Mutations in a minibinder designed against a Cupriavidus BON domain-containing protein

The starting design is a minibinder of 80 residues, modelled with its first strand paired against a strand of its target, a BON domain-containing protein from Cupriavidus. All structures and effects on binding described here are computational predictions, not measurements.

Target sequence: MATQNYFGYVVRGSARPLADALFEASVSVERDGQTVILSGPLGSHRTLERAMAEGIAWGKVWIDMRELGYTDIRGSQRKTGLRTN

Starting design: PNEVFFLVDLEGFSEENQARIISIRVSEEDGDYTFDVSYEDNGEVVEETVSLEEFMEMFGLSSAEIVELDDGRVFITFSP

Structure prediction before any mutation:
């Protein structure tokens, strides 16, 4: 597991061993001791270090979206809203 | 169905539900999302496969915002 502080969040990148000597990436993000983000699997990687780094990269993109505003992140954005009455 | 790489924002969930959710996997087929959720119920692990609407009803959520970036990353934010 790797950790990084980023805009007051703690980003924790994790790796889980898979068959075939691969590692499954995941991430969690905490603020003030509370987990605010959970991920599912974020892909398979050939080393533990790459899997943890990928998890951290995902968490930092999420923080960038929150801290810098959604329209400040380059690339096309698509939103789908669902509401229940 | 294709597995989707995603992050789920738990801030919209109640503290009880935040504490009991163990894992979430999301799959997408023809624009429809399917959630494989694992969570704790009365000390036991429960695993269910549900639609987006069923997932929201299960956890008391009234809206969802799904953002897909050009590189295929997906972020899901829910509101009560």
């Amino acid at each position: 597991m790797a950790t990084q502080n980023y805009f007051g969040y703690v980003v924790r990148g994790s790796a889980r061993p898979l068959a075939d000597a691969l590692f499954e990436a995941s991430v969690s993000v905490e603020r003030d001791g509370q987990t605010v983000i959970l991920s599912g699997p974020l892909g398979s990687h050939r080393t533990l270090e790459r899997a943890m780094a990928e998890g951290i990269a995902w968490g930092k993109v999420w923080i960038d979206m929150r801290e810098l505003g959604y329209t400040d992140i380059r690339g096309s954005q698509r939103k789908t809203g669902l509401r229940t009455n | 169905p294709n597995e989707v790489f995603f992050l789920v924002d738990l801030e919209g969930f109640s503290e009880e539900n935040q504490a009991r959710i163990i894992s979430i996997r999301v799959s997408e087929e023809d624009g429809d999302y399917t959630f494989d959720v694992s969570y704790e119920d009365n000390g036991e692990v429960v695993e269910e496969t549900v639609s987006l609407e069923e997932f929201m009803e299960m956890f008391g959520l009234s809206s969802a915002e799904i953002v897909e970036l050009d590189d295929g990353r997906v972020f899901i934010t829910f509101s009560p």

The pairing rests on backbone hydrogen bonds from binder V8 and L10 to target L38 and V36. Along this stretch, binder F5 packs against target L42, G43 and W58, F6 lies against G40, and L7 sits among V27, I37, S39, L42 and W58. Binder D9 forms a salt bridge with target R66. The binder's sixth strand faces a target helix, with R73 on W58 and F75 against W58, V61, W62 and M65. On the fifth strand, binder S62 and A64 make backbone hydrogen bonds to T84 and L82 near the target's C terminus. Each mutant is built on, and compared with, the best design so far, called the working design.

V67N is predicted to be inconsequential for binding to the target. Binder V67, on the fifth strand, rests against target M65, whereas the polar asparagine cannot be placed reliably. The result suggests that this hydrophobic contact is dispensable, and the starting design remains the working design.

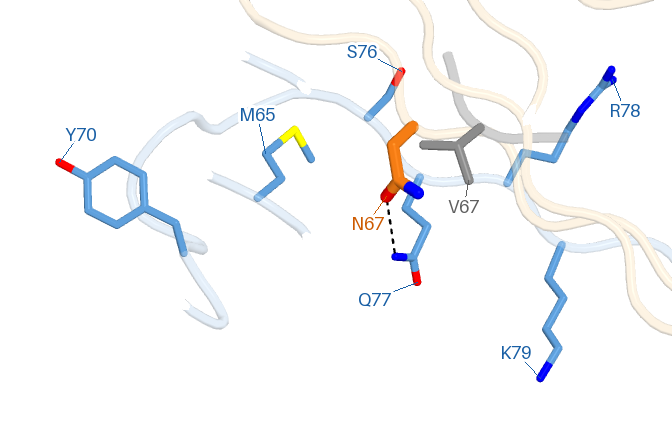
V67N, with the old side chain in gray, the new one in orange, and target residues including M65, Q77 and K79 in blue. Each close-up shows one of several predicted models, with close polar atoms joined by dashes; the text goes by what most predictions agree on, which may be fewer bonds.

Predicted binding after Q18R is essentially unchanged. In the binder's first helix, Q18 hydrogen-bonds to target Q34, while the longer arginine only grazes Q34 and T35. That hydrogen bond appears to contribute little, perhaps because water can satisfy the same groups. The mutation is not kept.

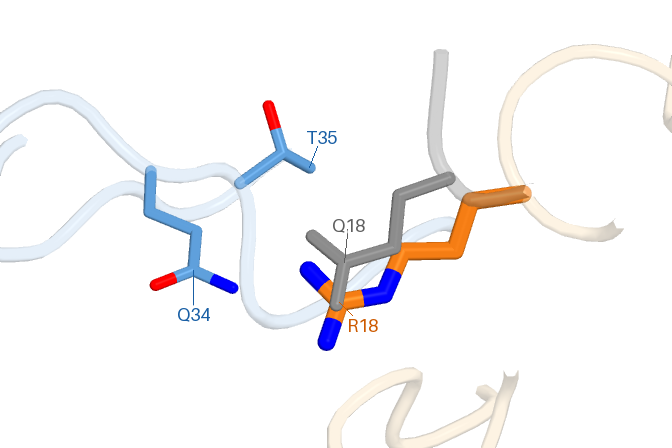
Binder mutation Q18R beside target Q34 and T35.

Once F75I is introduced, the design is expected to bind neither more tightly nor more weakly. Binder F75 spans W58, V61, W62 and M65 on the target helix, and the position of the smaller isoleucine is uncertain. The contacts do not explain why such a well-connected ring can be replaced without evident cost. F75 stays.

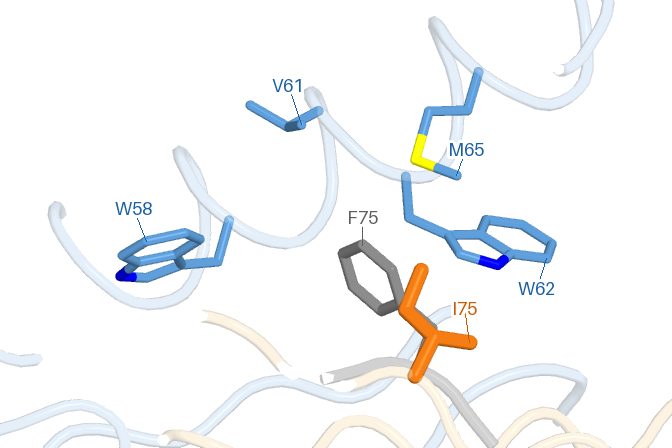
F75I with target W58, V61, W62 and M65.

With I66L swapped in, the binder is computed to bind much like the working design. Binder I66, on the fifth strand, only skims target R78, K79 and T80. The leucine mutant makes a backbone hydrogen bond to T80 and packs against L82, and binder D9 gains a contact with target W62. These additions bring no clear advantage, so I66 is retained.

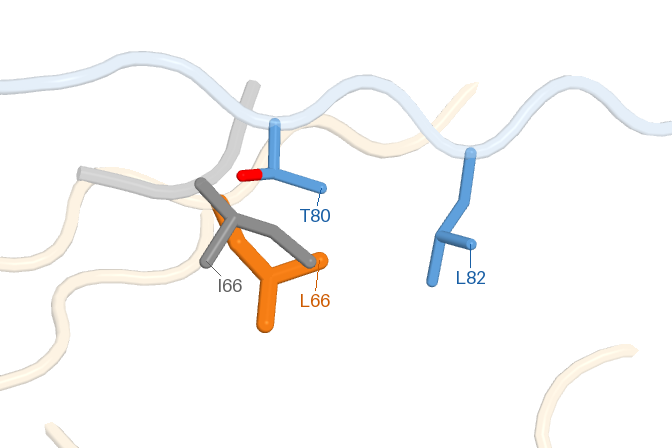
I66L with target T80 and L82.

L52I is expected to leave binding as it is. Binder L52 reaches from the second helix to target L82, a contact that isoleucine, which branches closer to the backbone, nearly loses. Elsewhere, a backbone hydrogen bond appears between binder F6 and target G40. Close packing at position 52 seems not to be essential, and the mutant is set aside.

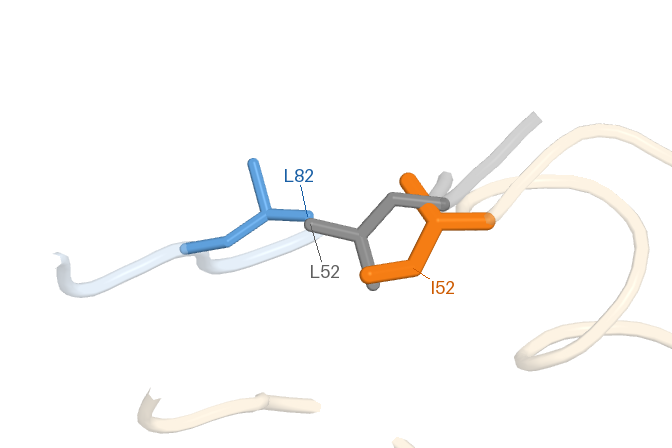
L52I next to target L82.

For binding to the target, S62Y is neutral in the model. The backbone hydrogen bond from binder position 62 moves from target T84 to L82. Binder A64 gains a backbone bond to target T80, and binder L52 trades L82 for T80. The target's C-terminal segment thus appears to slide by two residues along the fifth strand, which suggests that it can pair in more than one register. Serine is retained.

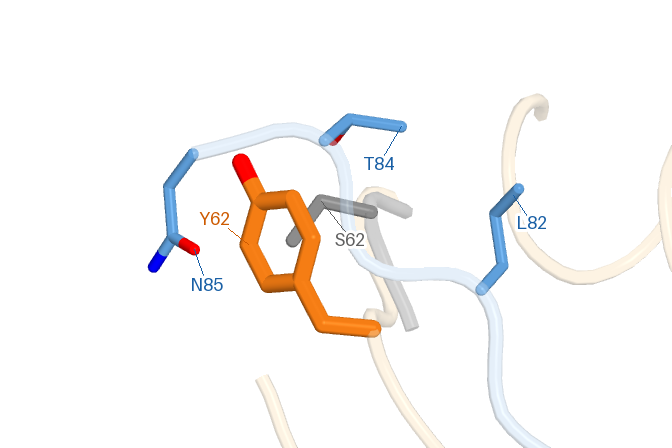
S62Y with target L82, T84 and N85.

R73F makes little difference to predicted binding. On the binder's sixth strand, phenylalanine lies against target W58, as the arginine does. Binder F6 gains its backbone bond to target G40, and binder L10 and I24 pick up target T35 and L38. However, binder L7 loses target L42 and W58, and binder F75 also loses W58. These changes may offset one another, and the working design stays the same.

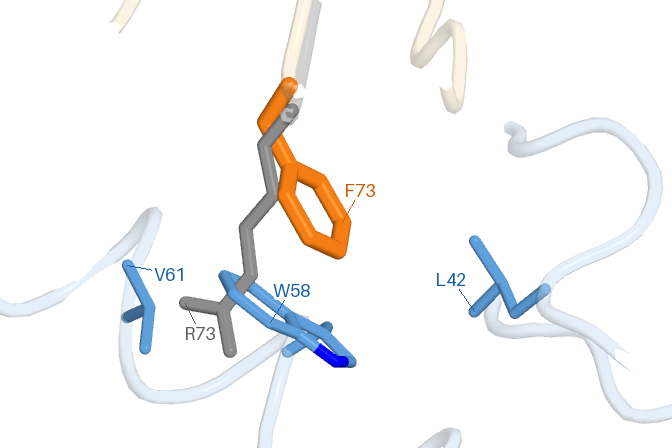
R73F with target L42, W58 and V61.

After V67E, computed binding remains about the same. Glutamate puts a negative charge where binder V67 meets target M65, and its own contacts cannot be assigned with confidence. Since asparagine is also tolerated, this position does not seem to require a hydrophobic side chain. The mutation is not carried forward.

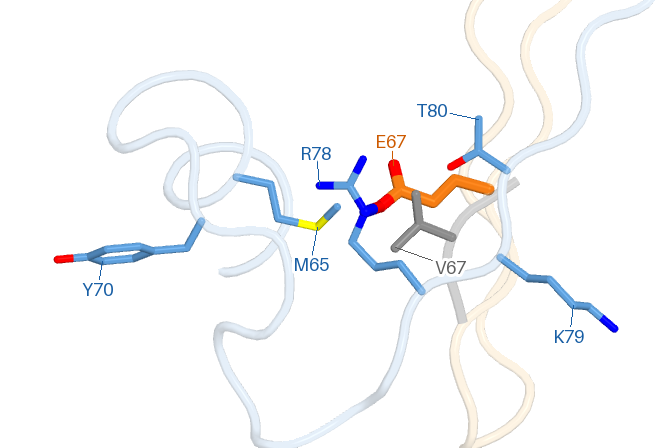
V67E with target M65, Y70, R78, K79 and T80.

With L7M in place, the modelled binding is neither tighter nor weaker. On the first strand, methionine keeps the leucine's contacts with target V27, I37, S39 and W58, and exchanges L42 for W62. Binder F5 and E68 gain contacts with target P41 and K79, and the backbone bond from binder F6 to target G40 forms. A flexible, nonpolar chain apparently suits this pocket about as well as leucine, which stays.

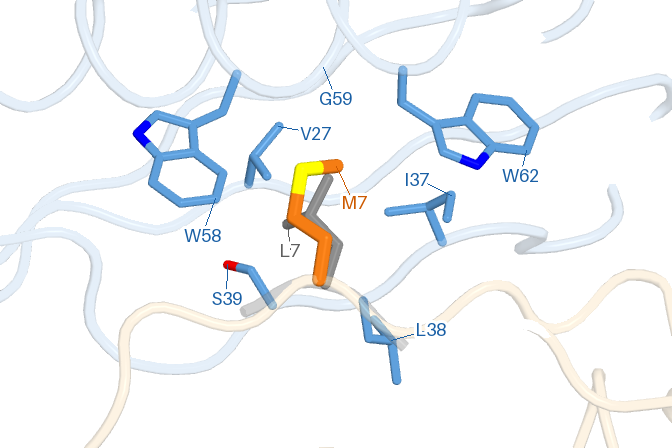
L7M among target V27, I37, S39, W58 and W62.

Swapping in M56Y gives a design predicted to bind about as well as the working design. Binder M56, in the second helix, only brushes target L82, whereas tyrosine hydrogen-bonds to that residue's backbone. Binder F5, F6 and L10 also add interactions with target P41, G40 and T35, respectively. The richer set of contacts does not translate into a gain, and M56 is kept.

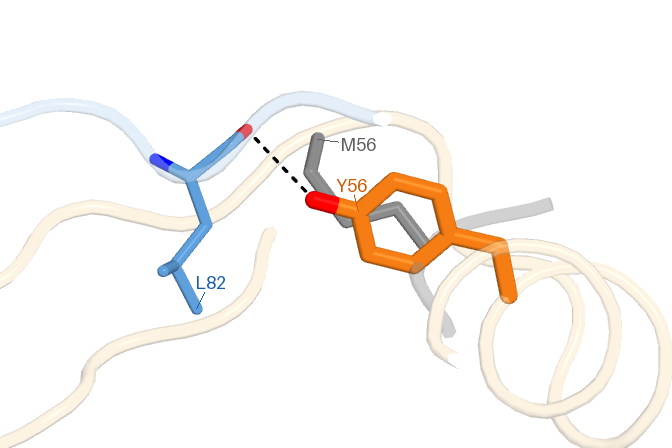
M56Y next to target L82.

E3D is expected to have no appreciable effect on binding. Binder E3 lies in the loop before the first strand, in marginal contact with target P41, and the aspartate has no well-defined placement. Shortening a peripheral side chain while preserving its charge plausibly disturbs little. The working design retains E3.

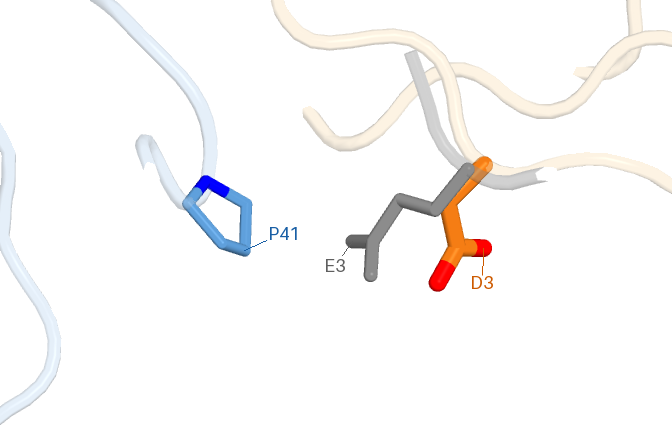
E3D near target P41.

For binding to the target, F6R is predicted to be detrimental. Binder F6, on the first strand, lies against target G40, and no dependable arrangement emerges for the arginine. Glycine leaves the backbone exposed, offering a surface that a flat ring can cover. A flexible, charged side chain is probably a poor substitute there, and the mutation is rejected.

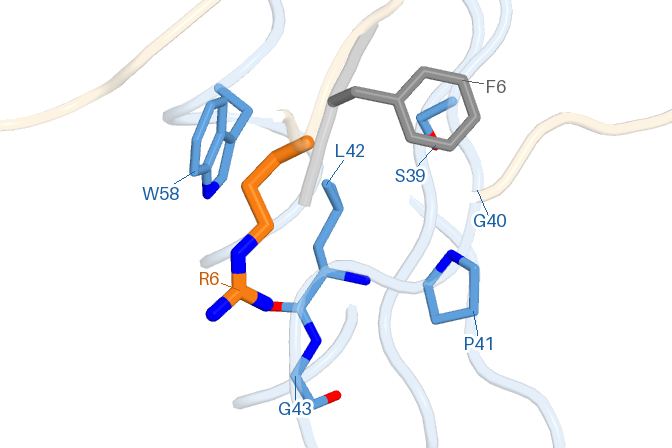
F6R with target S39, G40, P41, L42, G43 and W58.

R73W is computed to be harmful to binding. Binder R73 rests on target W58, but the model does not settle on a position for the tryptophan. Because phenylalanine is tolerated here, neither aromatic character nor loss of the charge is a likely cause. The larger double ring may simply be too bulky beside W58. The mutant is discarded.

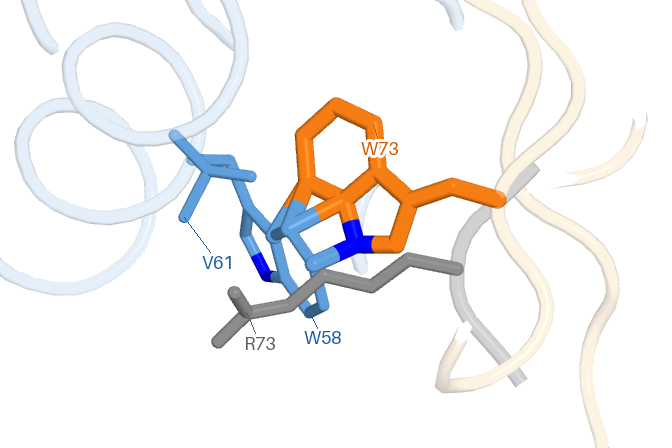
R73W with target W58 and V61.

Binding after L10Y is predicted to be unchanged. In the loop after the binder's first strand, tyrosine preserves both the backbone hydrogen bond and the packing with target V36, while its other contact shifts from L38 to T35. The site seems open enough to accept a larger side chain with the pairing intact. Leucine remains in the working design.

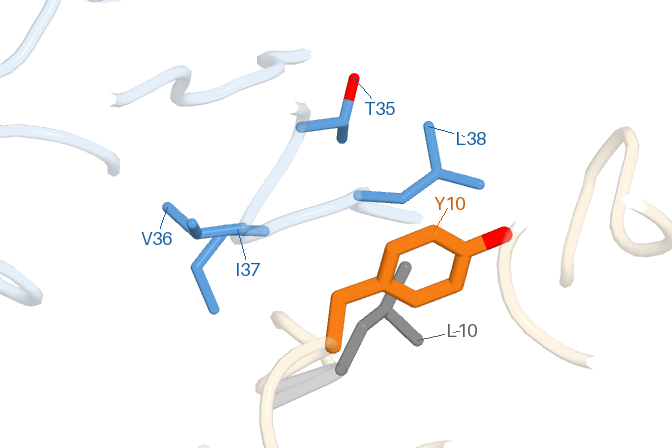
L10Y along target T35, V36, I37 and L38.

Once L7Y is introduced, the design becomes a weaker binder in the prediction. Binder L7 occupies the largely nonpolar pocket formed by target V27, I37, S39, L42 and W58, and the tyrosine's contacts are uncertain. Given that methionine is accepted, the likely difficulty is fitting a rigid ring and its polar hydroxyl into this space. The mutation is dropped.

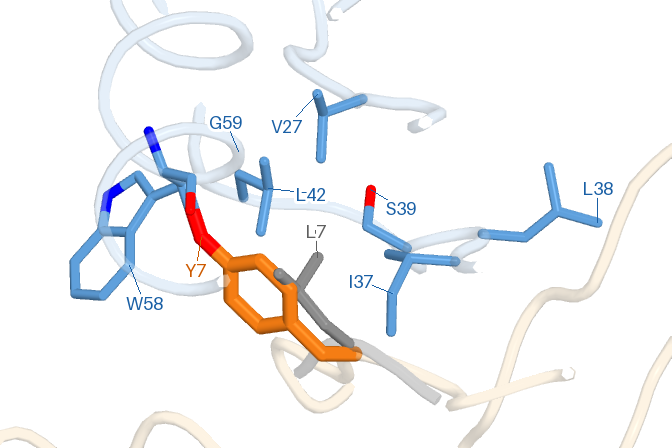
L7Y among target V27, I37, S39, L42 and W58.

With I66Y swapped in, predicted binding ends up level with that of the working design. Tyrosine replaces the isoleucine's glancing contacts near target T80 with packing against R83. Binder F5 and F6 gain interactions with target P41 and G40, but binder L7 loses target L42, and binder E3 approaches the like-charged target E24. As with leucine, the result suggests a permissive position, and I66 stays.

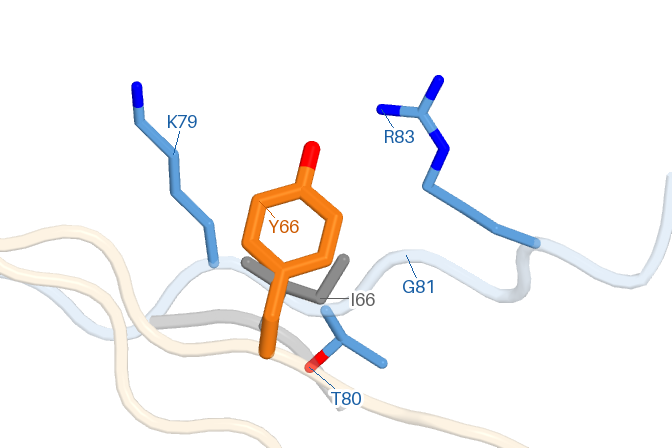
I66Y with target K79, T80, G81 and R83.

R73V is expected to improve binding. Valine maintains the contact with target W58. Binder F6 gains the backbone bond to target G40, while binder L7 loses target L42 and binder F75 loses W58. The same shifts accompany the neutral R73F, so they do not by themselves explain the gain. A compact, β-branched residue may favor the binder's strand and fit more easily beside W58, consistent with phenylalanine being neutral and tryptophan unfavorable. The R73V mutant becomes the working design.

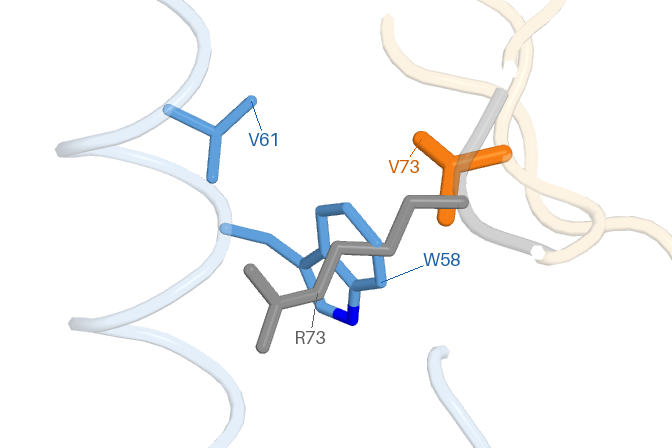
R73V with target W58 and V61.

For binding to the target, adding F5W is predicted to be beneficial. In the working design, binder F5 contacts only target L42 and G43. Tryptophan keeps both and extends to E54 and W58, so its larger ring probably helps by bridging the target's strand and helix. The fifth strand also engages further, which may contribute: binder S63 packs against target R83, and binder I66 and E68 form backbone hydrogen bonds to target T80 and R78. The working design is now F5W/R73V.

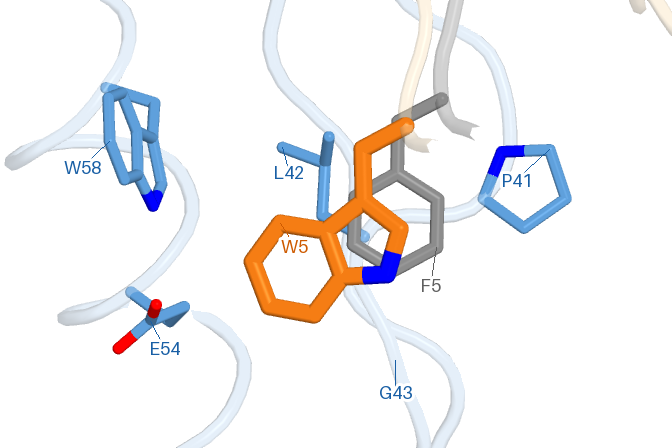
F5W with target P41, L42, G43, E54 and W58.

D9N brings a large improvement in predicted binding. In the working design, binder D9 on the first strand packs against target I37 and W62 and hydrogen-bonds to W62. Asparagine retains only the I37 contact, and binder I24 loses its contact with target L38, so the contacts do not account for the gain. One possibility is that a neutral amide costs less to shield from water than a carboxylate beside these hydrophobic residues, especially as the initial salt bridge to target R66 is already absent from the working design. The mutation is kept.

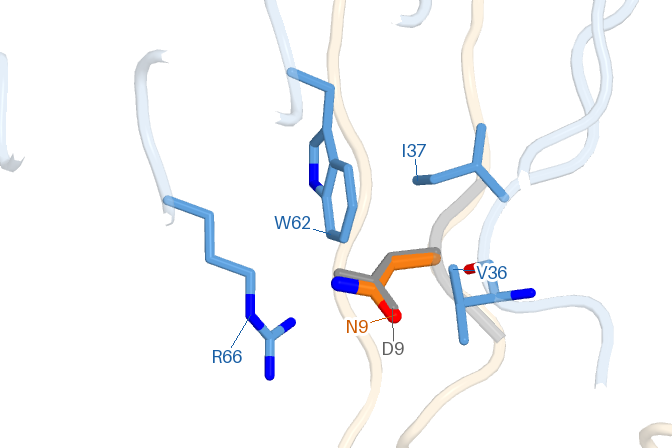
D9N with target V36, I37, W62 and R66.

The best design overall is F5W/D9N/R73V. It is predicted to bind far better than the starting design, and its interface is modelled with confidence.

Final design: PNEVWFLVNLEGFSEENQARIISIRVSEEDGDYTFDVSYEDNGEVVEETVSLEEFMEMFGLSSAEIVELDDGVVFITFSP

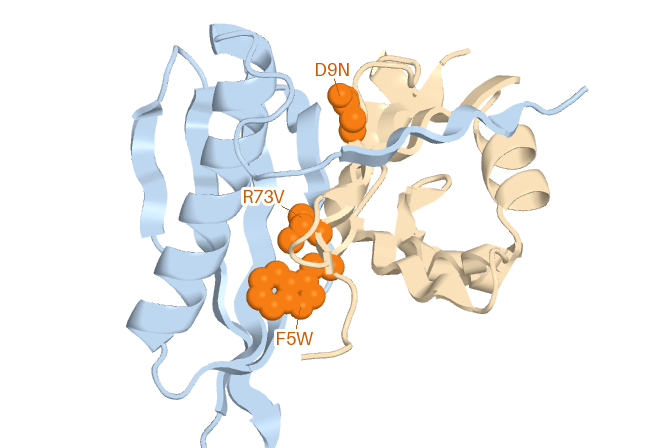
The final complex, with the target in pale blue, the binder in pale orange, and the side chains that differ from the starting design as orange spheres.

For this target, the predictions favor a binder that pairs its backbone at positions 6, 8 and 10 with target G40, L38 and V36, and covers the adjacent hydrophobic surface around W58. On the binder, they favor tryptophan at position 5 to reach the target helix, phenylalanine over arginine at 6, leucine or methionine in the pocket at 7, neutral asparagine over aspartate at 9, and a compact valine at 73. Binder F75 covers target V61, W62 and M65, although isoleucine is tolerated there in the starting design.

The fifth strand adds backbone pairing with the target from R78 to T84, but the side chains tried in and around it, at binder positions 52, 56, 62, 66 and 67, make little predicted difference, as do those tried at 3, 10 and 18. Extra contacts alone are therefore an unreliable guide. The choices that the predictions disfavor lie in the main patch: arginine at binder position 6, tyrosine at 7, aspartate at 9 and a ring as large as tryptophan at 73.